Designing a nanobody against a Fusobacterium PucR C-terminal helix-turn-helix domain-containing protein

Target sequence: MDLELLFLNLKKNAIENFKNKVLENISEKDFEEFSNILSVYEEENGSVIHAAEKLFMHKNTLQYKLNKIKRLSGYDPRNLKDFTILSLAFKLKNLE

Starting nanobody, numbered sequentially along the chain: EVQLVESGGGLVQAGGSLRLSCVASGIISGLATLAWYRQPPGNERDWVATIRIRGITYADSVKGRFTVSRDNAKNTLYLQMNSLEPEDTATYYCWDQLRVIWGQGTLVTVSS

Structure prediction before any mutation:
């Protein structure tokens, strides 16, 4: 068995397993919406008020959508460690 | 400084067609993820369609009626809208995912 080929295949599976863990319960529509939200939230340094303004929505609506991201992914965007996980998964899928 | 400028909006009767353009004032990488959103009067912005390197995705409400395309040589994103309905009335916005910027919007009004 070609050891290099096995190692390369394991890396692909690890990336897909990571993406699936984060994204498996997120619809195509929600993925697009959440990608937009997460990018603006990051750009605005986690300010719900400023991110809501840039997203052209009320801050209460943005809080609801952040809660939805948490519910569907298991990761809370407002928590720095969880945001890092969300950001990586979303960026990986957006580059496909 | 990169800006997105939409054009092509206007008044159209139901069943009609329009083509929107979004021109970038900077270099758009072929790696850019670009999207169309729309904001109906009095509502939040709704996702319409996204173009990526590998493909295009559409919201269910527009699938089969709207088509996205890109001309990288002209730094232009297009939205071809066919079989327009009054519910499609909105300001349409171009979105650059990587640069985290919106265009200024172009108004589409569909009369019955």
């Amino acid at each position: 068995m070609d050891l290099e080929l096995l190692f390369l295949n394991l890396k692909k599976n690890a990336i897909e397993n990571f993406k699936n863990k984060v994204l498996e319960n997120i619809s195509e529509k929600d993925f697009e919406e959440f990608s937009n939200i997460l990018s603006v939230y990051e750009e605005e340094n986690g300010s719900v008020i400023h991110a809501a303004e840039k997203l052209f929505m009320h801050k209460n609506t943005l809080q609801y959508k952040l809660n939805k991201i948490k519910r569907l992914s298991g990761y809370d965007p407002r928590n720095l460690k969880d945001f890092t996980i969300l950001s990586l998964a979303f960026k990986l899928k957006n580059l496909e | 400084e990169v800006q997105l400028v939409e054009s092509g909006g206007g008044l159209v009767q139901a069943g009609g067609s329009l083509r929107l353009s979004c021109v970038a004032s900077g270099i758009i990488s072929g790696l850019a993820t670009l999207a169309w959103y729309r904001q109906p009067p009095g509502n939040e912005r709704d996702w319409v369609a996204t173009i990526r390197i590998r493909g295009i995705t559409y919201a269910d409400s527009v699938k089969g009626r709207f088509t996205v395309s890109r001309d990288n040589a002209k730094n232009t994103l297009y939205l071809q809208m066919n079989s327009l309905e009054p519910e499609d009335t909105a300001t349409y916005y171009c979105w650059d995912q990587l640069r985290v910027i919106w265009g200024q919007g172009t108004l589409v009004t569909v009369s019955s």

Every structure and binding outcome here comes from computation, not measurement.

1. What does R52K do in the binder's CDR2? Result: predicted binding is reduced. Lysine keeps arginine's salt bridge to target E32 and hydrogen bond to target N94, while binder E44 loses its hydrogen bond to target T61. The local contacts do not explain the drop, but charge alone seems insufficient.

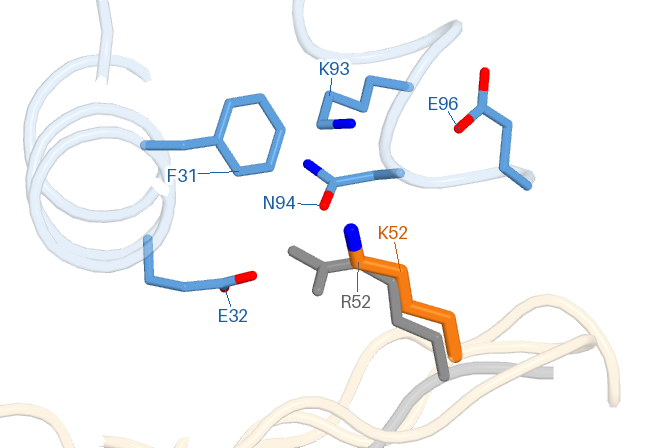
R52K near target E32 and N94, with the old side chain gray, the new one orange and target residues blue. Here and below, any dashes link polar atoms that lie close in one sampled model; only those that persist from model to model count as bonds in the text.

2. What if R52K comes with T50N, T57K and Q97L? Result: this is a far poorer predicted binder. In the baseline, T50, R52 and T57 all bond to target E32, and Q97 bonds to target S35 and S39. The variant cannot be placed reliably, so disruption of this polar network is only an inference.

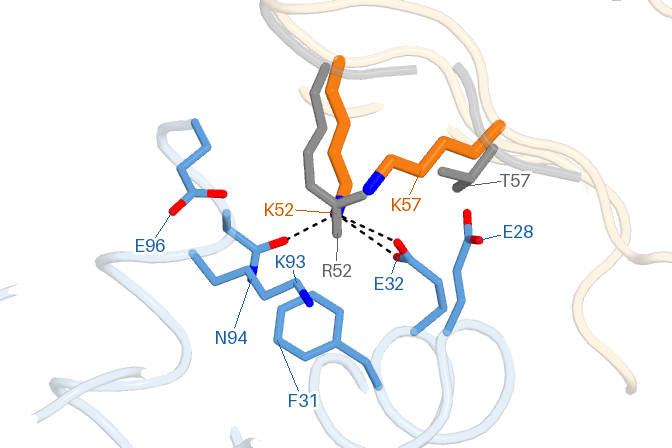
R52K and T57K near target E28, E32 and N94.

3. How does V100T fare in CDR3? Result: predicted binding is greatly reduced. Valine rests against target S39, V40 and E43. Threonine adds a hydrogen bond to target K54 but loses the E43 contact, and binder W102 loses its packing against target N36. The two side chains are similar in size, suggesting that a hydroxyl suits this spot less than a methyl group.

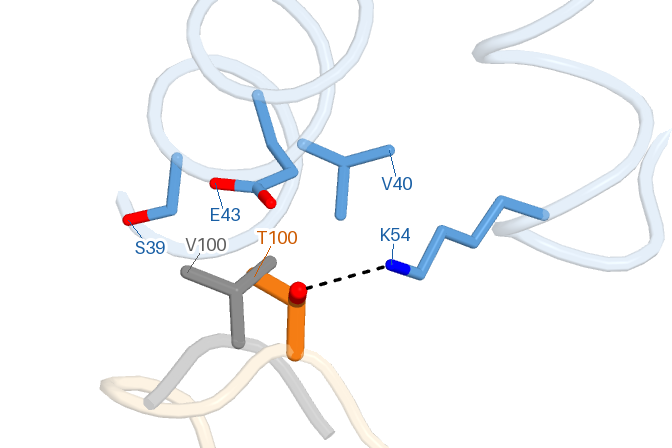
V100T among target S39, V40, E43 and K54.

4. What follows from R52F, T57A, Y58F and V100A together? Result: predicted binding is sharply reduced. No dependable complex emerges. Phenylalanine cannot reproduce R52's salt bridge to target E32, and the alanines remove T57's hydroxyl and trim V100's packing surface. Any of these losses could contribute.

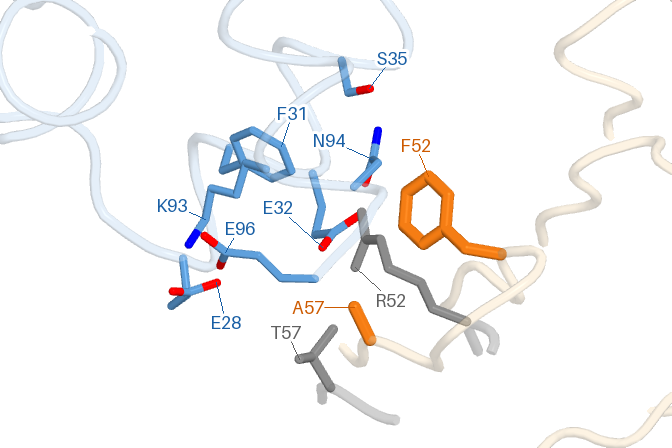
R52F and T57A beside target E28, E32 and N94.

5. What happens when Q97N shortens a CDR3 side chain? Result: the design is a better predicted binder. Glutamine hydrogen-bonds to target S39 and the backbone of S35, whereas asparagine bonds to both serine side chains. The shorter amide may fit these helical hydroxyls more neatly. Q97N enters the baseline.

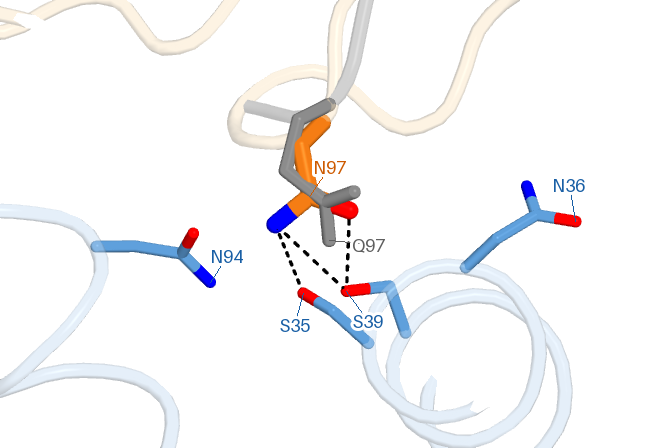
Q97N near target S35, N36 and S39.

6. How do T33R, I53G, T57Q and V100I affect this baseline? Result: predicted binding is much reduced. R33 gains a salt bridge to target E32, but G53 gives up isoleucine's packing against target L95 and E96 and its backbone bond to E96. Q57 loses threonine's hydrogen bond to target E32, and I100 touches target K54 without the former backbone bond. No single substitution can be blamed.

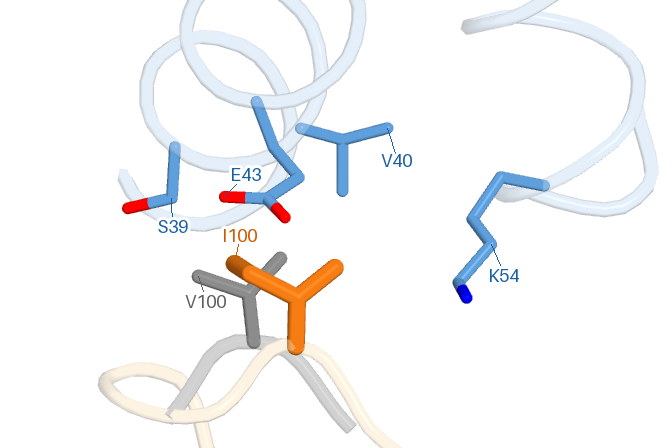
V100I among target S39, V40, E43 and K54.

7. What about L31F, R52S, Y58F and N97T? Result: they make a much poorer predicted binder. Its placement is uncertain. Baseline L31 and Y58 have little or no target contact, so likelier causes are the loss of R52's charge beside target E32 and of N97's amide beside target S35 and S39.

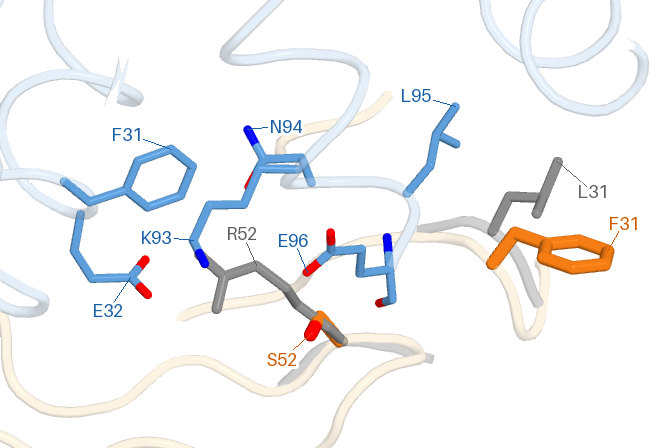
R52S and L31F overlaid on the earlier design's pose, near target E32, N94 and L95.

8. Where do S29N, T33A, I53R and N97H lead? Result: predicted binding is greatly reduced. Binder position 29 makes no lasting contact either way. A33 loses the hydrogen bond to target N94's backbone, R53 only grazes target L95 and E96, and H97 bonds to target S35 but no longer S39. This trial cannot separate their effects.

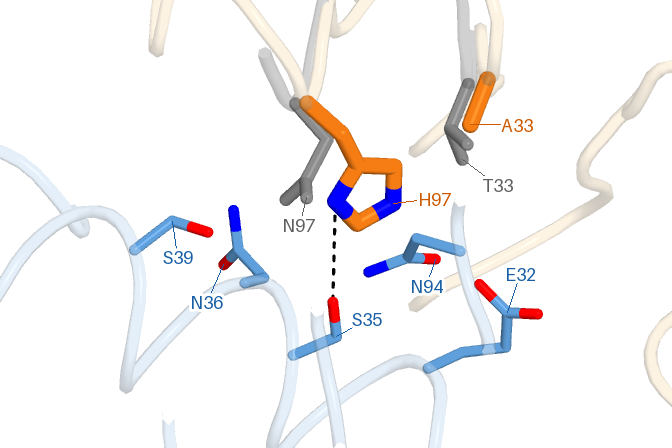
N97H and T33A near target S35, S39 and N94.

9. Does Y58D in CDR2 make a difference? Result: predicted binding is essentially unchanged. Tyrosine has no persistent target contact, and aspartate only brushes target E28, consistent with a position at the interface's edge. The baseline keeps Y58.

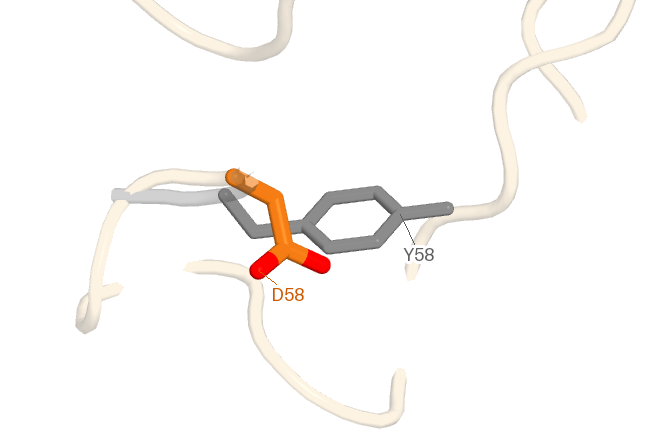
Y58D, with no target residue near enough to draw.

10. What is the effect of T50S, R52D, N97R and L98F? Result: the variant is a far poorer predicted binder. With no trustworthy pose, explanations are tentative. D52 would put a negative charge where arginine pairs with target E32, and R97 may be too long for asparagine's place beside target S35 and S39.

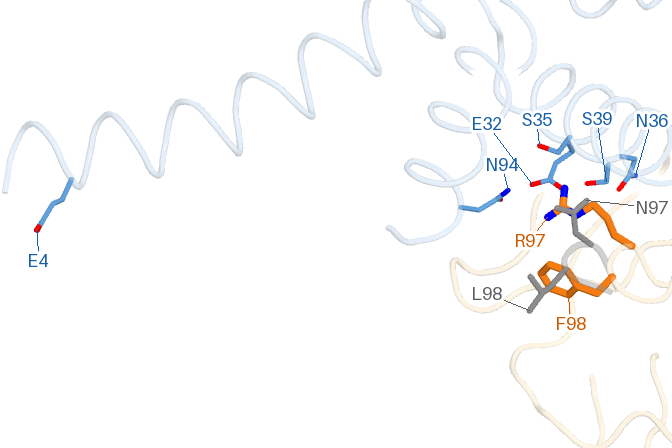
N97R and L98F near target S35, N36 and S39.

11. How does the combination A32K, T33A, I53R and L98K fare? Result: predicted binding is improved. Neither lysine makes lasting target contact, A33 gives up the bond to target N94, and R53 loosens contact with target L95 and E96. Elsewhere, binder E44 gains a hydrogen bond to target H58's backbone, while binder W47 and R52 gain packing against target E33 and E32, respectively. The benefit may be indirect, and no substitution earns individual credit. All four join the baseline, showing that T33A and I53R, also present in trial 8, can be tolerated.

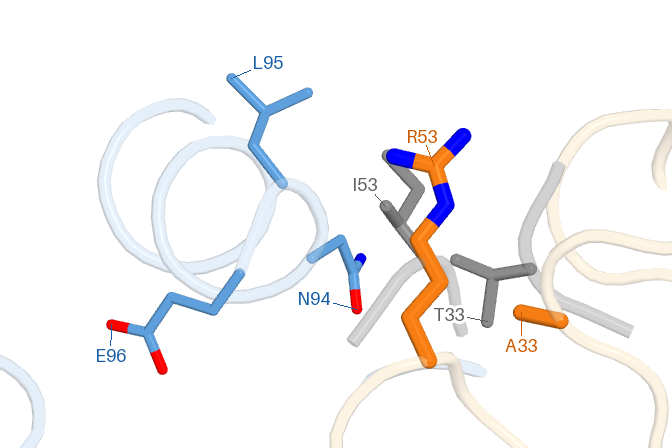
I53R and T33A beside target N94, L95 and E96.

12. What does an aromatic ring bring with T50Y? Result: predicted binding is sharply reduced. Threonine lies against target E32, and tyrosine extends that contact to E33 and N36. However, binder Y37 and W47 lose packing against target N36 and E32, respectively, and binder R52 loses its bond to target N94. The ring probably crowds its neighbors.

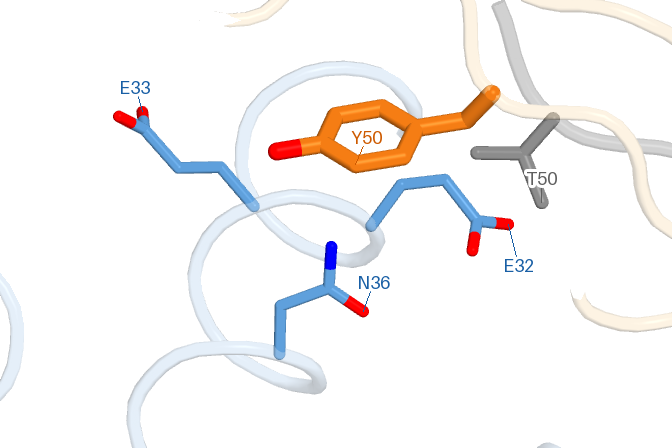
T50Y beside target E32, E33 and N36.

13. What does Y58D do on the current baseline? Result: this time it gives a better predicted binder. Tyrosine makes no stable contact, whereas aspartate lightly touches target K29, and binder T57 gains packing against target E32. Lying near a lysine, rather than the glutamate of trial 9, may favor the negative charge, although no salt bridge appears at this position. Y58D is carried forward.

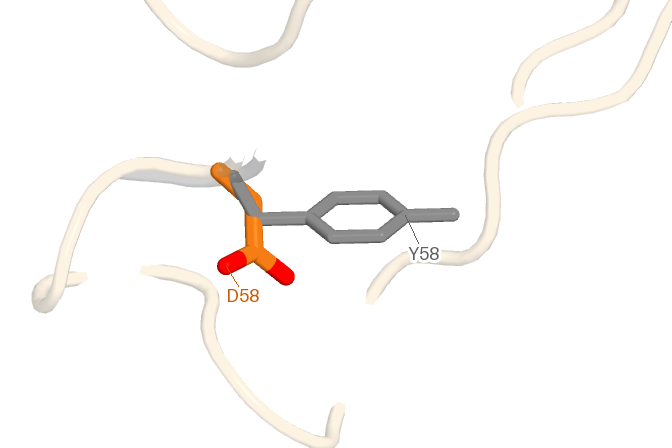
Y58D, with no target residue within drawing range.

14. How does proline behave in CDR2, through R53P? Result: predicted binding is reduced. Both residues merely skim target E96. Binder R54 gains a salt bridge to that residue, but binder Y37 and E44 lose hydrogen bonds to target N36 and H58, respectively. Proline's constrained backbone may shift how the nanobody sits.

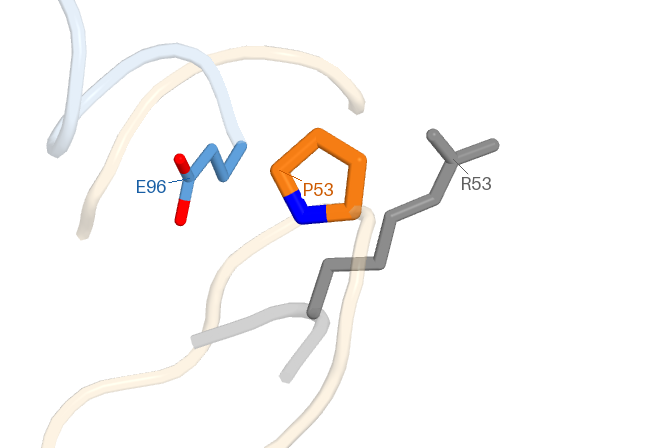
R53P near target E96.

15. What happens with R52K in this background? Result: it is again a poorer predicted binder. Lysine retains the bonds to target E32 and N94 but lacks arginine's packing against E32. Binder R54 also loses its salt bridges to target E28 and E32 and its bond to target K93's backbone. Arginine's broad, flat tip may help organize this patch.

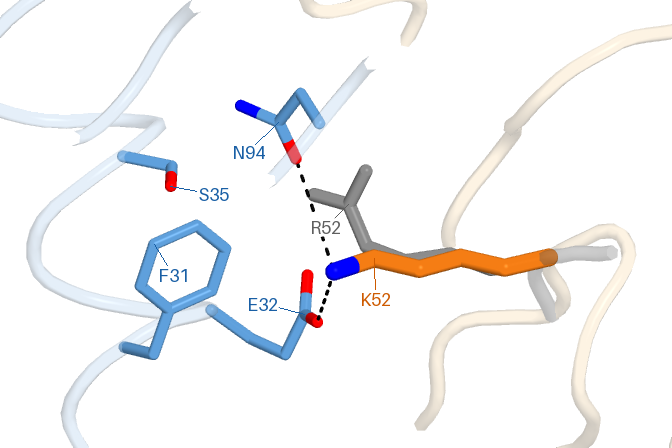
R52K near target F31, E32, S35 and N94.

16. What comes of R52N, R54T, D58S and N97D? Result: predicted binding is greatly reduced. No reliable arrangement is found. The substitutions remove the arginines that pair with target E28 and E32 and replace N97's amide with an acid, which plausibly suits this acidic surface poorly.

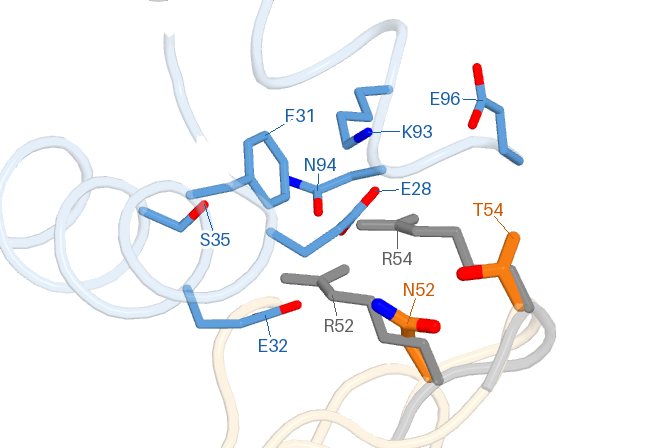
R54T and R52N overlaid on the earlier design's pose, near target E28, E32 and K93.

17. How does the design respond to T57I? Result: it becomes a much poorer predicted binder. Threonine nestles against target E28, K29 and E32. Isoleucine loses the E28 contact, and binder R54 loses its bond to target K93's backbone. A larger, nonpolar side chain seems ill suited to these charged surroundings.

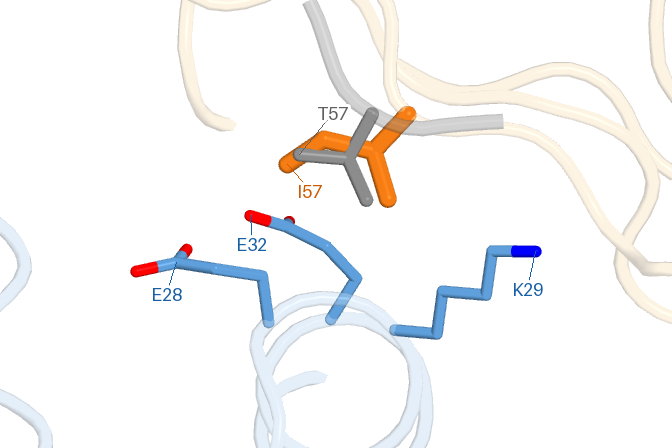
T57I beside target E28, K29 and E32.

The best design is the baseline from trial 13, a far better predicted binder than the start, carrying A32K, T33A, I53R, Y58D, Q97N and L98K: EVQLVESGGGLVQAGGSLRLSCVASGIISGLKALAWYRQPPGNERDWVATIRRRGITDADSVKGRFTVSRDNAKNTLYLQMNSLEPEDTATYYCWDNKRVIWGQGTLVTVSS

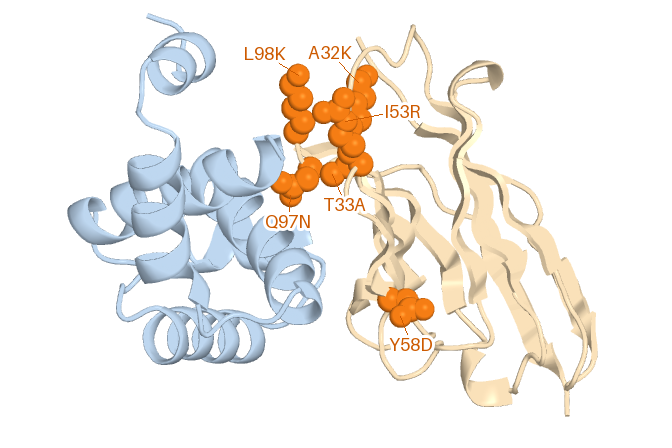
The final complex, with the target pale blue, the binder pale orange and side chains that differ from the start as orange spheres.

The predictions favor a CDR2 that meets the target's acidic helix with positive charge and small polar residues. Binder position 52 prefers arginine to lysine beside target E32 and N94, and binder R54 pairs with target E28 and E32. Threonines suit binder positions 50 and 57, while aspartate at 58 helps in only one of the backgrounds tried. In CDR3, the preference is for a short amide at 97, facing target S35 and S39, and a compact nonpolar valine at 100, against target V40.

The framework also carries the modelled interface, although no trial substitutes these residues. Binder Y37 meets target N36, binder W47 covers target K29, E32 and E33, and binder E44, R45 and W102 engage the target between K54 and T61.

On the binder, the predictions argue against replacing R52, adding bulk at 50 or 57, putting a hydroxyl at 100, or introducing proline at 53.